Side-chain swaps in a minibinder against a PepSY domain-containing protein

The surface that the binder covers is mainly a face of β-strands, where hydrophobic side chains lie among polar ones, bordered by loops and several lysines. It belongs to a PepSY domain-containing protein from a Candidatus Woesearchaeota archaeon, and the sequence used may be a single domain of that protein. The binder is a helical protein of 83 residues that meets this face chiefly through its second and third helices. All structures and binding outcomes described here are computed, and none has been measured.

Target sequence: MLEFKQALSKLHASETFRDYQKKNASSYLTNSLHINEWQINYFSPKTHLITSFIINSKIDSKIKKKTLEAKNQKFPVLNKNKIHIDVEKALSNSVNNASSNELNKSNGVTIIIIQTENSIPVWNISIPTASLKVINIKVSAESGDILEKSEKSIIETR

Starting binder sequence: MSKEVKKAMKELEKEIKNKDFDFEEVKEKFSKVAEELILETLAVGSPLYPDFIDMYTDVYFSKNRKELKKIFDDYYKYIKEND

Folding the sequences together gives this model.
């Protein structure tokens, strides 16, 4: 998995993004999601459109994009310069804070969101465990502090 | 929801109604649809993206046709609400 700042650098170096930014100068980074690949979302207040860029770790992979109509009036800016703790460190802090036995047996895909909450960038990490629970952990991308932790049993959800 | 996801949802709905559907094939299609719904709802600022995270997780842990059909039926209204 690419670090988020590496995924951003790959995006910014691409012709796809440079062409997009020329036509959308007022647009800004608002959030990103990783399930299997990085999806990096830019909001344009002038057009009220979201442009999603799909980034993977392969050196020669082309960058895909999608354009979607925004359904929300407000999208906070995600300031990359406030991200002092990138995704691998955030995951490590999440593992160390949670029960190590439960997290060490994870066979599922981890769902990772980076977005601004209360004016700071926050990693929102959802980890399925071997005991059929989903652990949700919020980590400050500024400090690495655990802001919130919750658990949900998959059996109870059904 | 995008035209591609709407089309994938209609195909998934038809396949799940077939009582002899291939579990592994339909699970993979459902997982891809669930992933796309998370991606699109988060991107557009819809409040539904956490419900689709739950759906994705349920599909991931599903073990048989009965479970896949129950998951589809349980989340169907959220999918239509996003439409």
């Amino acid at each position: 998995m690419l670090e988020f700042k590496q995924a951003l650098s790959k995006l910014h170096a691409s012709e796809t993004f440079r062409d997009y930014q020329k036509k959308n100068a007022s647009s800004y980074l608002t959030n990103s999601l990783h399930i299997n690949e990085w999806q990096i979302n830019y909001f344009s207040p002038k057009t009220h459109l979201i442009t999603s860029f799909i980034i993977n770790s392969k050196i020669d992979s082309k960058i895909k994009k999608k354009t979607l109509e925004a359904k929300n009036q407000k999208f906070p800016v995600l300031n990359k310069n406030k991200i002092h703790i990138d995704v691998e460190k955030a995951l490590s802090n999440s593992v160390n804070n949670a029960s190590s036995n439960e997290l060490n047996k994870s066979n599922g895909v981890t769902i990772i969101i980076i977005q601004t909450e209360n004016s700071i960038p926050v990693w929102n990490i959802s980890i399925p465990t071997a005991s059929l629970k989903v652990i949700n952990i919020k980590v400050s991308a500024e400090s690495g502090d655990i802001l919130e932790k919750s658990e949900k049993s998959i059996i109870e959800t059904r | 929801m995008s035209k591609e996801v709407k089309k994938a949802m209609k195909e998934l709905e038809k396949e799940i109604k077939n009582k002899d559907f291939d579990f592994e094939e339909v699970k993979e299609k459902f997982s891809k649809v669930a992933e796309e719904l998370i991606l699109e709802t988060l991107a557009v600022g819809s409040p539904l993206y956490p419900d689709f995270i739950d759906m994705y997780t349920d599909v991931y842990f599903s073990k048989n046709r009965k479970e896949l059909k129950k998951i589809f039926d349980d989340y169907y209204k959220y999918i239509k609400e996003n439409d």

Each mutant carries one swap in the binder and is compared with the working design, meaning the best sequence found up to that point. At first this is the starting sequence.

A43Q, in helix 2, sharply decreases predicted affinity. The original alanine sits at the edge of contact with target Q39, N41, I50, S52, L68 and F75, and with glutamine the binder can no longer be placed reliably. With so many neighbours close by, there is probably too little room for the longer side chain.

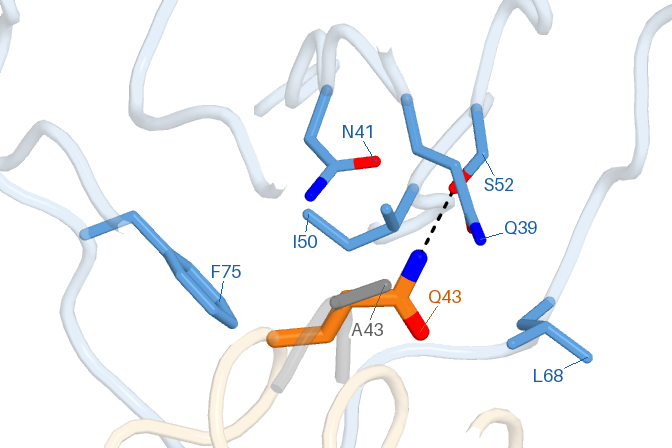
A43Q near target Q39, N41, I50, S52, L68 and F75, with the old side chain in gray, the new one in orange and target residues in blue. Here and below, any dashes link polar atoms that lie close in one sampled model; the description keeps to bonds found in a majority of the models.

With Y49M, in helix 3, the modelled interaction gets weaker. Methionine rests against target I113 as the tyrosine does, and binder L42 gains a contact with target N31. The contacts therefore do not account for the decline, although a flexible chain may fill the site less well than a flat ring with a hydroxyl group.

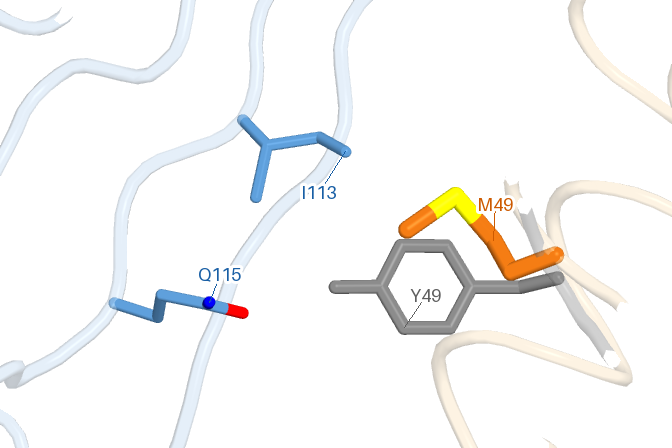
Y49M beside target I113 and Q115.

Predicted affinity decreases steeply for I38R. The isoleucine, on helix 2, lies against target I35, whereas the arginine mutant has no dependable bound arrangement. A long, charged side chain is likely a poor partner for this hydrophobic part of the target.

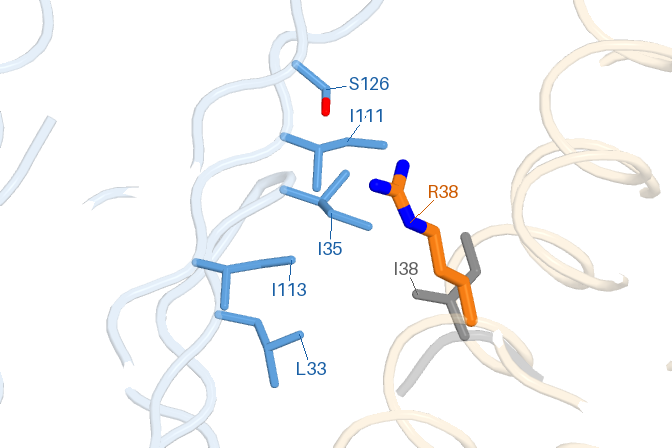
I38R with target L33, I35, I111, I113 and S126.

E36K makes the modelled interaction much weaker. In the working design this helix 2 glutamate forms a salt bridge with target K66. The mutant's position on the target is too uncertain for its contacts to be read, but reversing the charge would be expected to turn that attraction into repulsion.

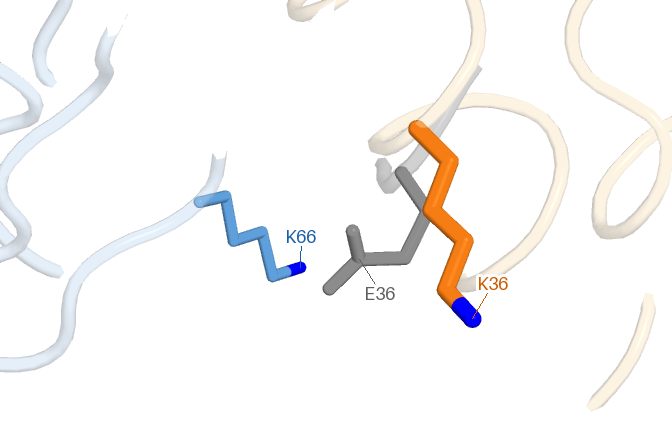
E36K and target K66.

The neighbouring swap E35D brings a large decrease in predicted affinity. Binder E35 leans on target I35 and hydrogen-bonds to target N36, and with aspartate no convincing complex emerges. Since the charge is unchanged, reach seems to matter: a side chain shorter by one methylene may be unable to serve both partners.

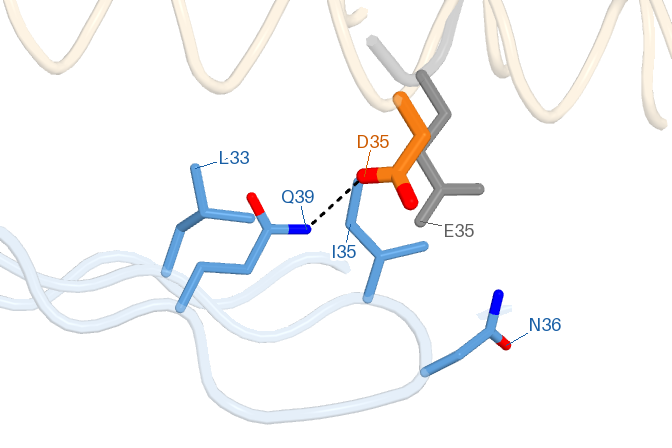
E35D among target L33, I35, N36 and Q39.

For K70A, in helix 4, predicted affinity increases. The lysine has no lasting contact with the target, while the alanine touches R158, the last residue of the target chain. Removing a positive charge may let that arginine approach more easily, and alanine also suits a helix. This mutant becomes the working design, and the swaps that follow are made with K70A in place.

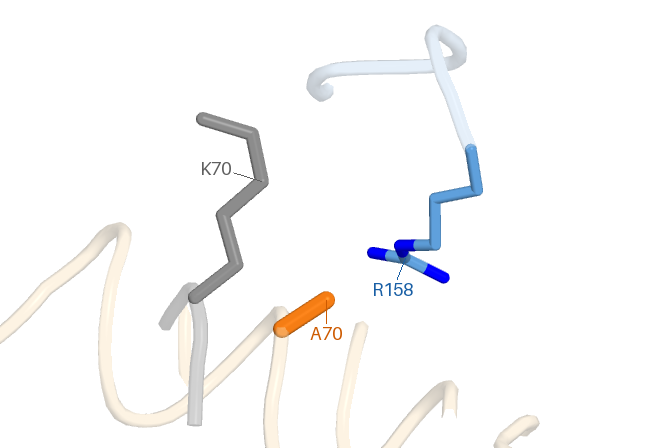
K70A and target R158.

Y49F leaves the modelled interaction far weaker. The ring still meets target I113. Elsewhere, binder V44, Y56 and F61 gain contacts with target A70, I111 and I154 respectively, and F61 loses target A130. These shifts do not explain so large an effect. The swap removes only the hydroxyl, which suggests that this group matters, although no hydrogen bond from it to the target is seen.

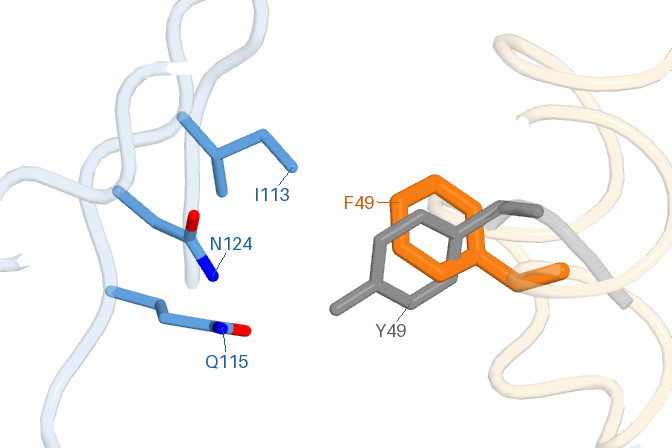
Y49F with target I113, Q115 and N124.

When E35V is introduced, predicted affinity decreases greatly. Valine preserves the contact with target I35 but cannot make the glutamate's hydrogen bond to target N36. Taken with the aspartate mutant, this suggests that the position needs both length and a polar tip, and that neither an acid nor a hydrophobic contact is enough alone.

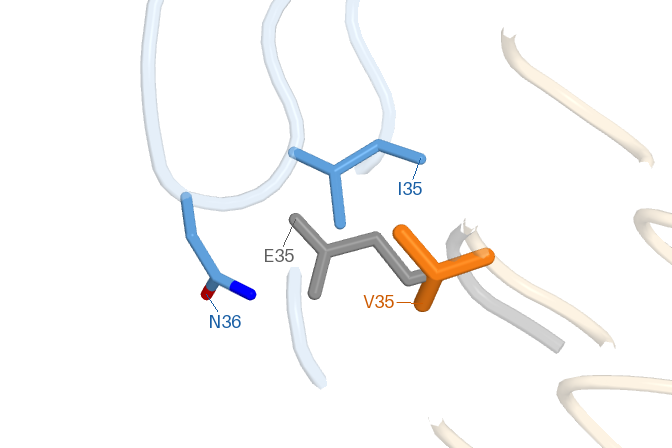
E35V next to target I35 and N36.

The modelled interaction also gets much weaker with Y49Q. Glutamine stays against target I113, and binder I38, L42 and A43 pick up contacts with target L33, N31 and I50 respectively. The added contacts bring no net benefit and leave the loss unexplained. A polar end without the ring appears to be no substitute for tyrosine.

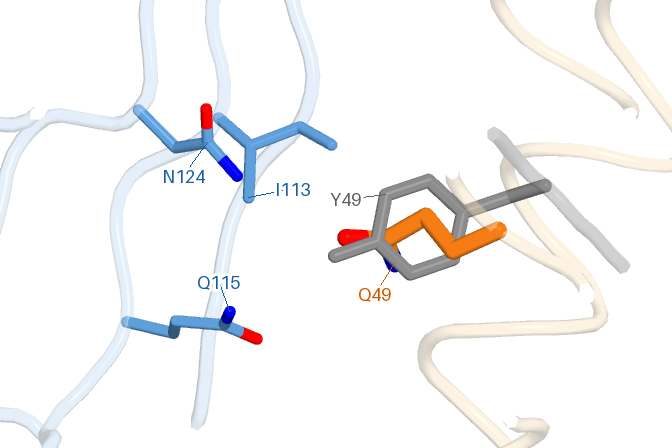
Y49Q alongside target I113, Q115 and N124.

I53S, in helix 3, causes a marked decrease in predicted affinity. Isoleucine is seated on target I111, which the serine only grazes. Binder T57 also loses target P128, while binder V44 gains target A70 and binder F61 gains target I154. The small polar side chain probably leaves a gap over a hydrophobic stretch of the strands, and the gains elsewhere do not make up for it.

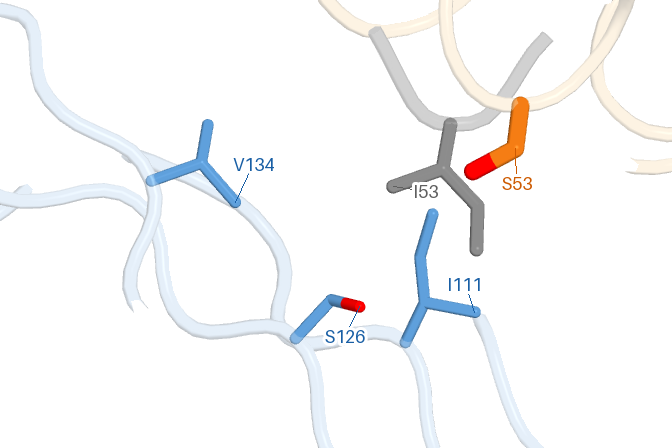
I53S with target I111, S126 and V134.

With G45I, in the loop after helix 2, the modelled interaction becomes substantially weaker. Glycine is only just within reach of target N72 and F75. Isoleucine makes a real contact with F75, but the adjacent binder V44 loses its packing against target L68 and K71, along with its main-chain hydrogen bond to K71. The added bulk, or the loss of glycine's backbone freedom, seems to pull this segment out of place.

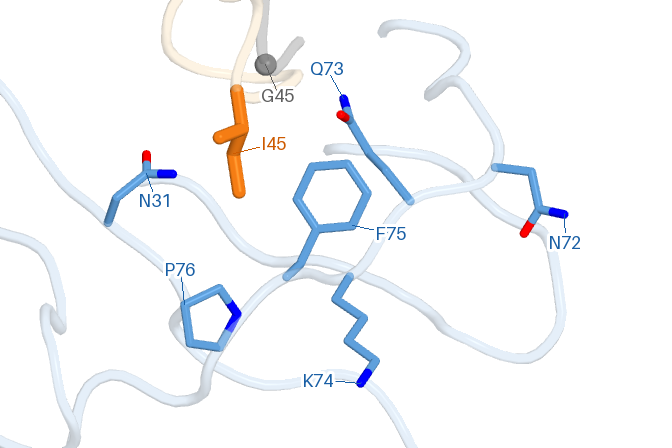
G45I near target N31, N72, F75 and P76.

V44R, at the end of helix 2, decreases predicted affinity. Arginine retains the valine's packing against target L68 and K71 and its main-chain hydrogen bonds to target K71 and N72, and it adds a hydrogen bond to the backbone of target E69. Small contact shifts also occur around binder Y56 and F61. However, the new positive charge lies close to target K71, and that repulsion may outweigh the added bond.

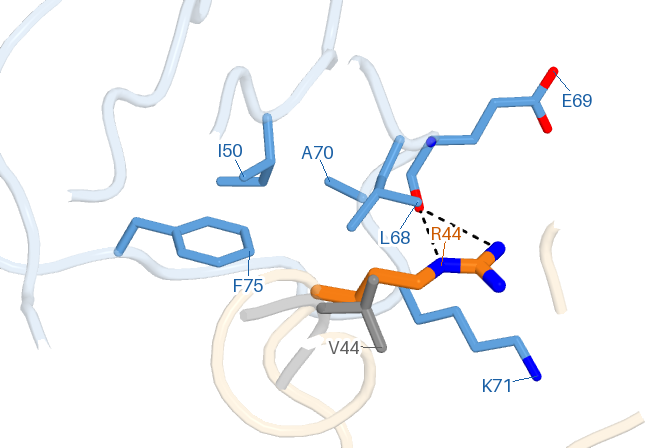
V44R with target L68, E69, A70 and K71.

A large decrease in predicted affinity follows F61Y. This helix 3 phenylalanine nestles against target P128, T129, A130 and L132, and the tyrosine mutant yields no trustworthy binding mode. The site may lack either room or a hydrogen-bonding partner for the extra hydroxyl. The same pair of aromatic residues thus ranks in opposite orders at binder positions 49 and 61.

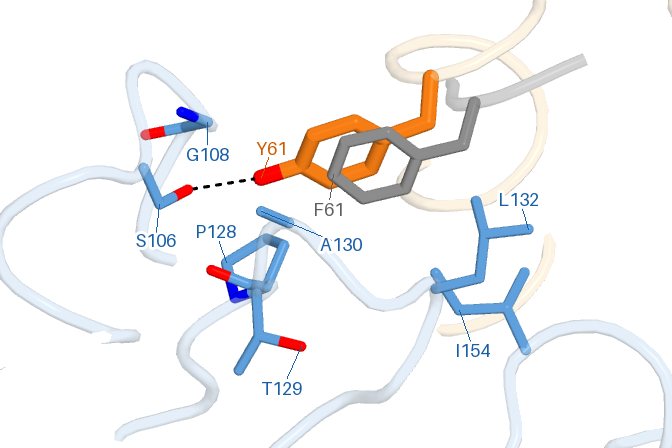
F61Y among target P128, T129, A130, L132 and I154.

E40Q, in helix 2, makes the modelled interaction considerably weaker. In the working design the glutamate lies against target L68 and forms a salt bridge with target K66. Glutamine keeps the packing but lacks the charge. Farther away, the salt bridge from binder D58 to target R158 disappears, as does the contact of binder F61 with target L132. Because the two side chains are nearly the same shape, the lost charge is the likeliest cause.

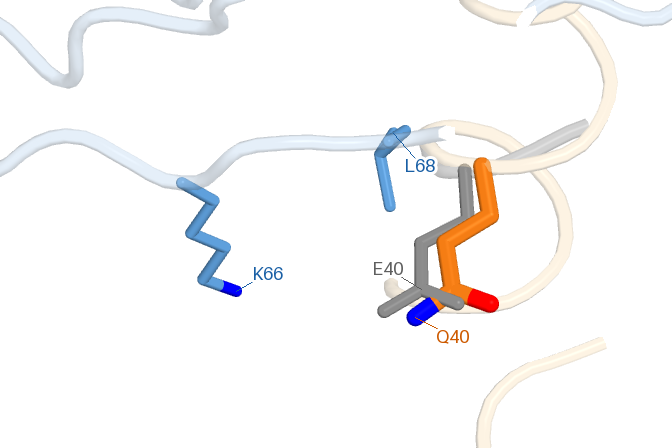
E40Q beside target K66 and L68.

For Y49L, predicted affinity decreases sharply. Leucine hardly reaches target I113, on which the tyrosine rests, although binder I38, L42 and V44 gain contacts with target L33, N31 and A70 respectively. Methionine, phenylalanine, glutamine and leucine all fall short here, methionine by the least. The position plausibly needs tyrosine's combination of reach, ring and hydroxyl, but the contacts do not explain the order among the replacements.

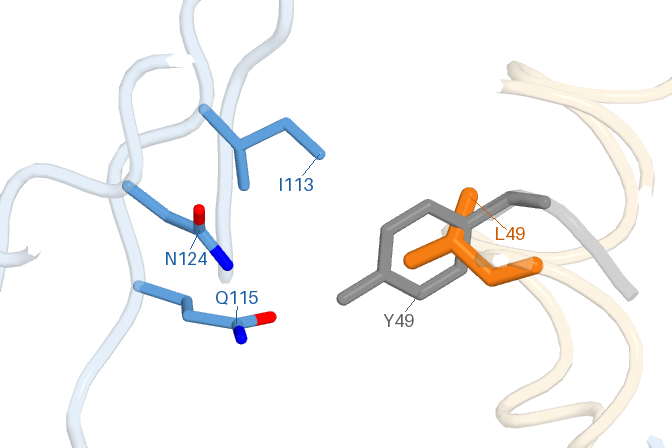
Y49L with target I113, Q115 and N124.

The modelled interaction gets weaker with G45F. In place of the glycine's marginal contacts, the ring packs against target N31 and P76. Binder V44 again loses both its packing and its main-chain hydrogen bond with target K71, and binder F61 loses target L132. The penalty is smaller than for isoleucine, but both swaps suggest that a large side chain here gains its contacts at the expense of V44.

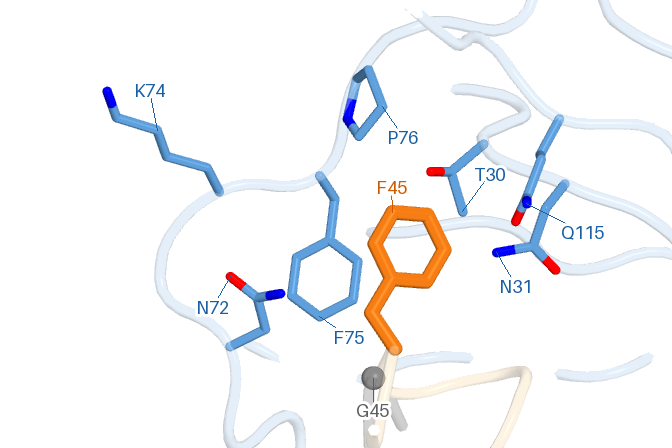
G45F near target N31, N72, F75 and P76.

With D58E, in helix 3, predicted affinity increases. Aspartate touches target I154 and forms a salt bridge with target R158, whereas glutamate keeps only the I154 contact. Elsewhere, binder I38 gains target I111, binder T57 gains target L132, and binder Y60 forms a hydrogen bond with target N107. The benefit may come from a better seating of the binder as a whole, perhaps helped by glutamate's greater preference for helices. The swap is retained.

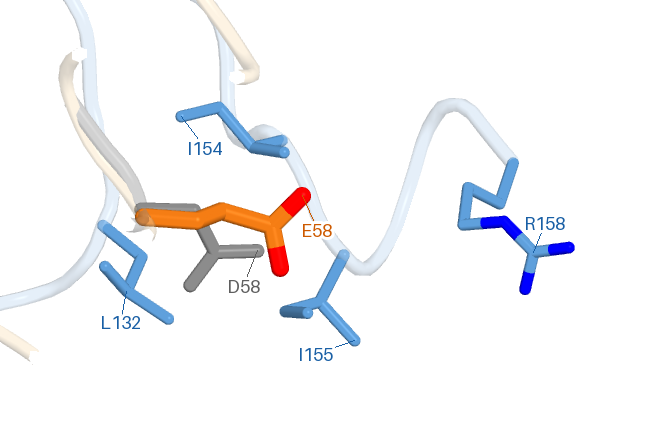
D58E with target L132, I154, I155 and R158.

The best design overall is K70A/D58E. Its predicted affinity is much higher than that of the starting sequence, and its interface is modelled with confidence. Neither swapped residue keeps a steady contact with target R158 in this complex, so pairing with that arginine does not appear to be required.

Final binder sequence: MSKEVKKAMKELEKEIKNKDFDFEEVKEKFSKVAEELILETLAVGSPLYPDFIDMYTEVYFSKNRKELKAIFDDYYKYIKEND

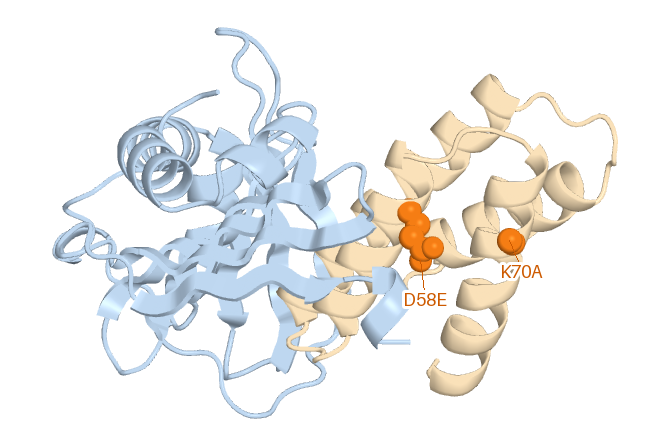
The whole final complex, with the target in pale blue, the binder in pale orange and the side chains changed by K70A/D58E as orange spheres.

Against this target, the predictions favor a binder that covers the hydrophobic strand face with closely fitted side chains. Binder I38 on target I35 and I111, and binder I53 on target I111 and V134, call for nonpolar bulk. Position 49 does best with tyrosine over target I113, and position 61 with phenylalanine against target P128, T129, A130 and L132. Binder L39, L42, D54, Y56, T57 and Y60 also contribute to the modelled interface, but their preferences are untested.

Around that core, the predictions favor glutamate at binder position 35 to reach target N36, and acidic residues at 36 and 40 near target K66, although the E40 salt bridge is not present in every model. They favor a small A43, an uncharged V44 and a glycine at 45, which together allow main-chain pairing with target K71 and N72. At the periphery, glutamate at 58 and alanine at 70 are preferred. The changes to avoid are positive charge near target K66 or K71, charged or small polar residues on the hydrophobic face, added bulk at binder positions 43 and 45, and the seemingly conservative swaps E35D, E40Q, Y49F and F61Y, each of which carries a large predicted cost.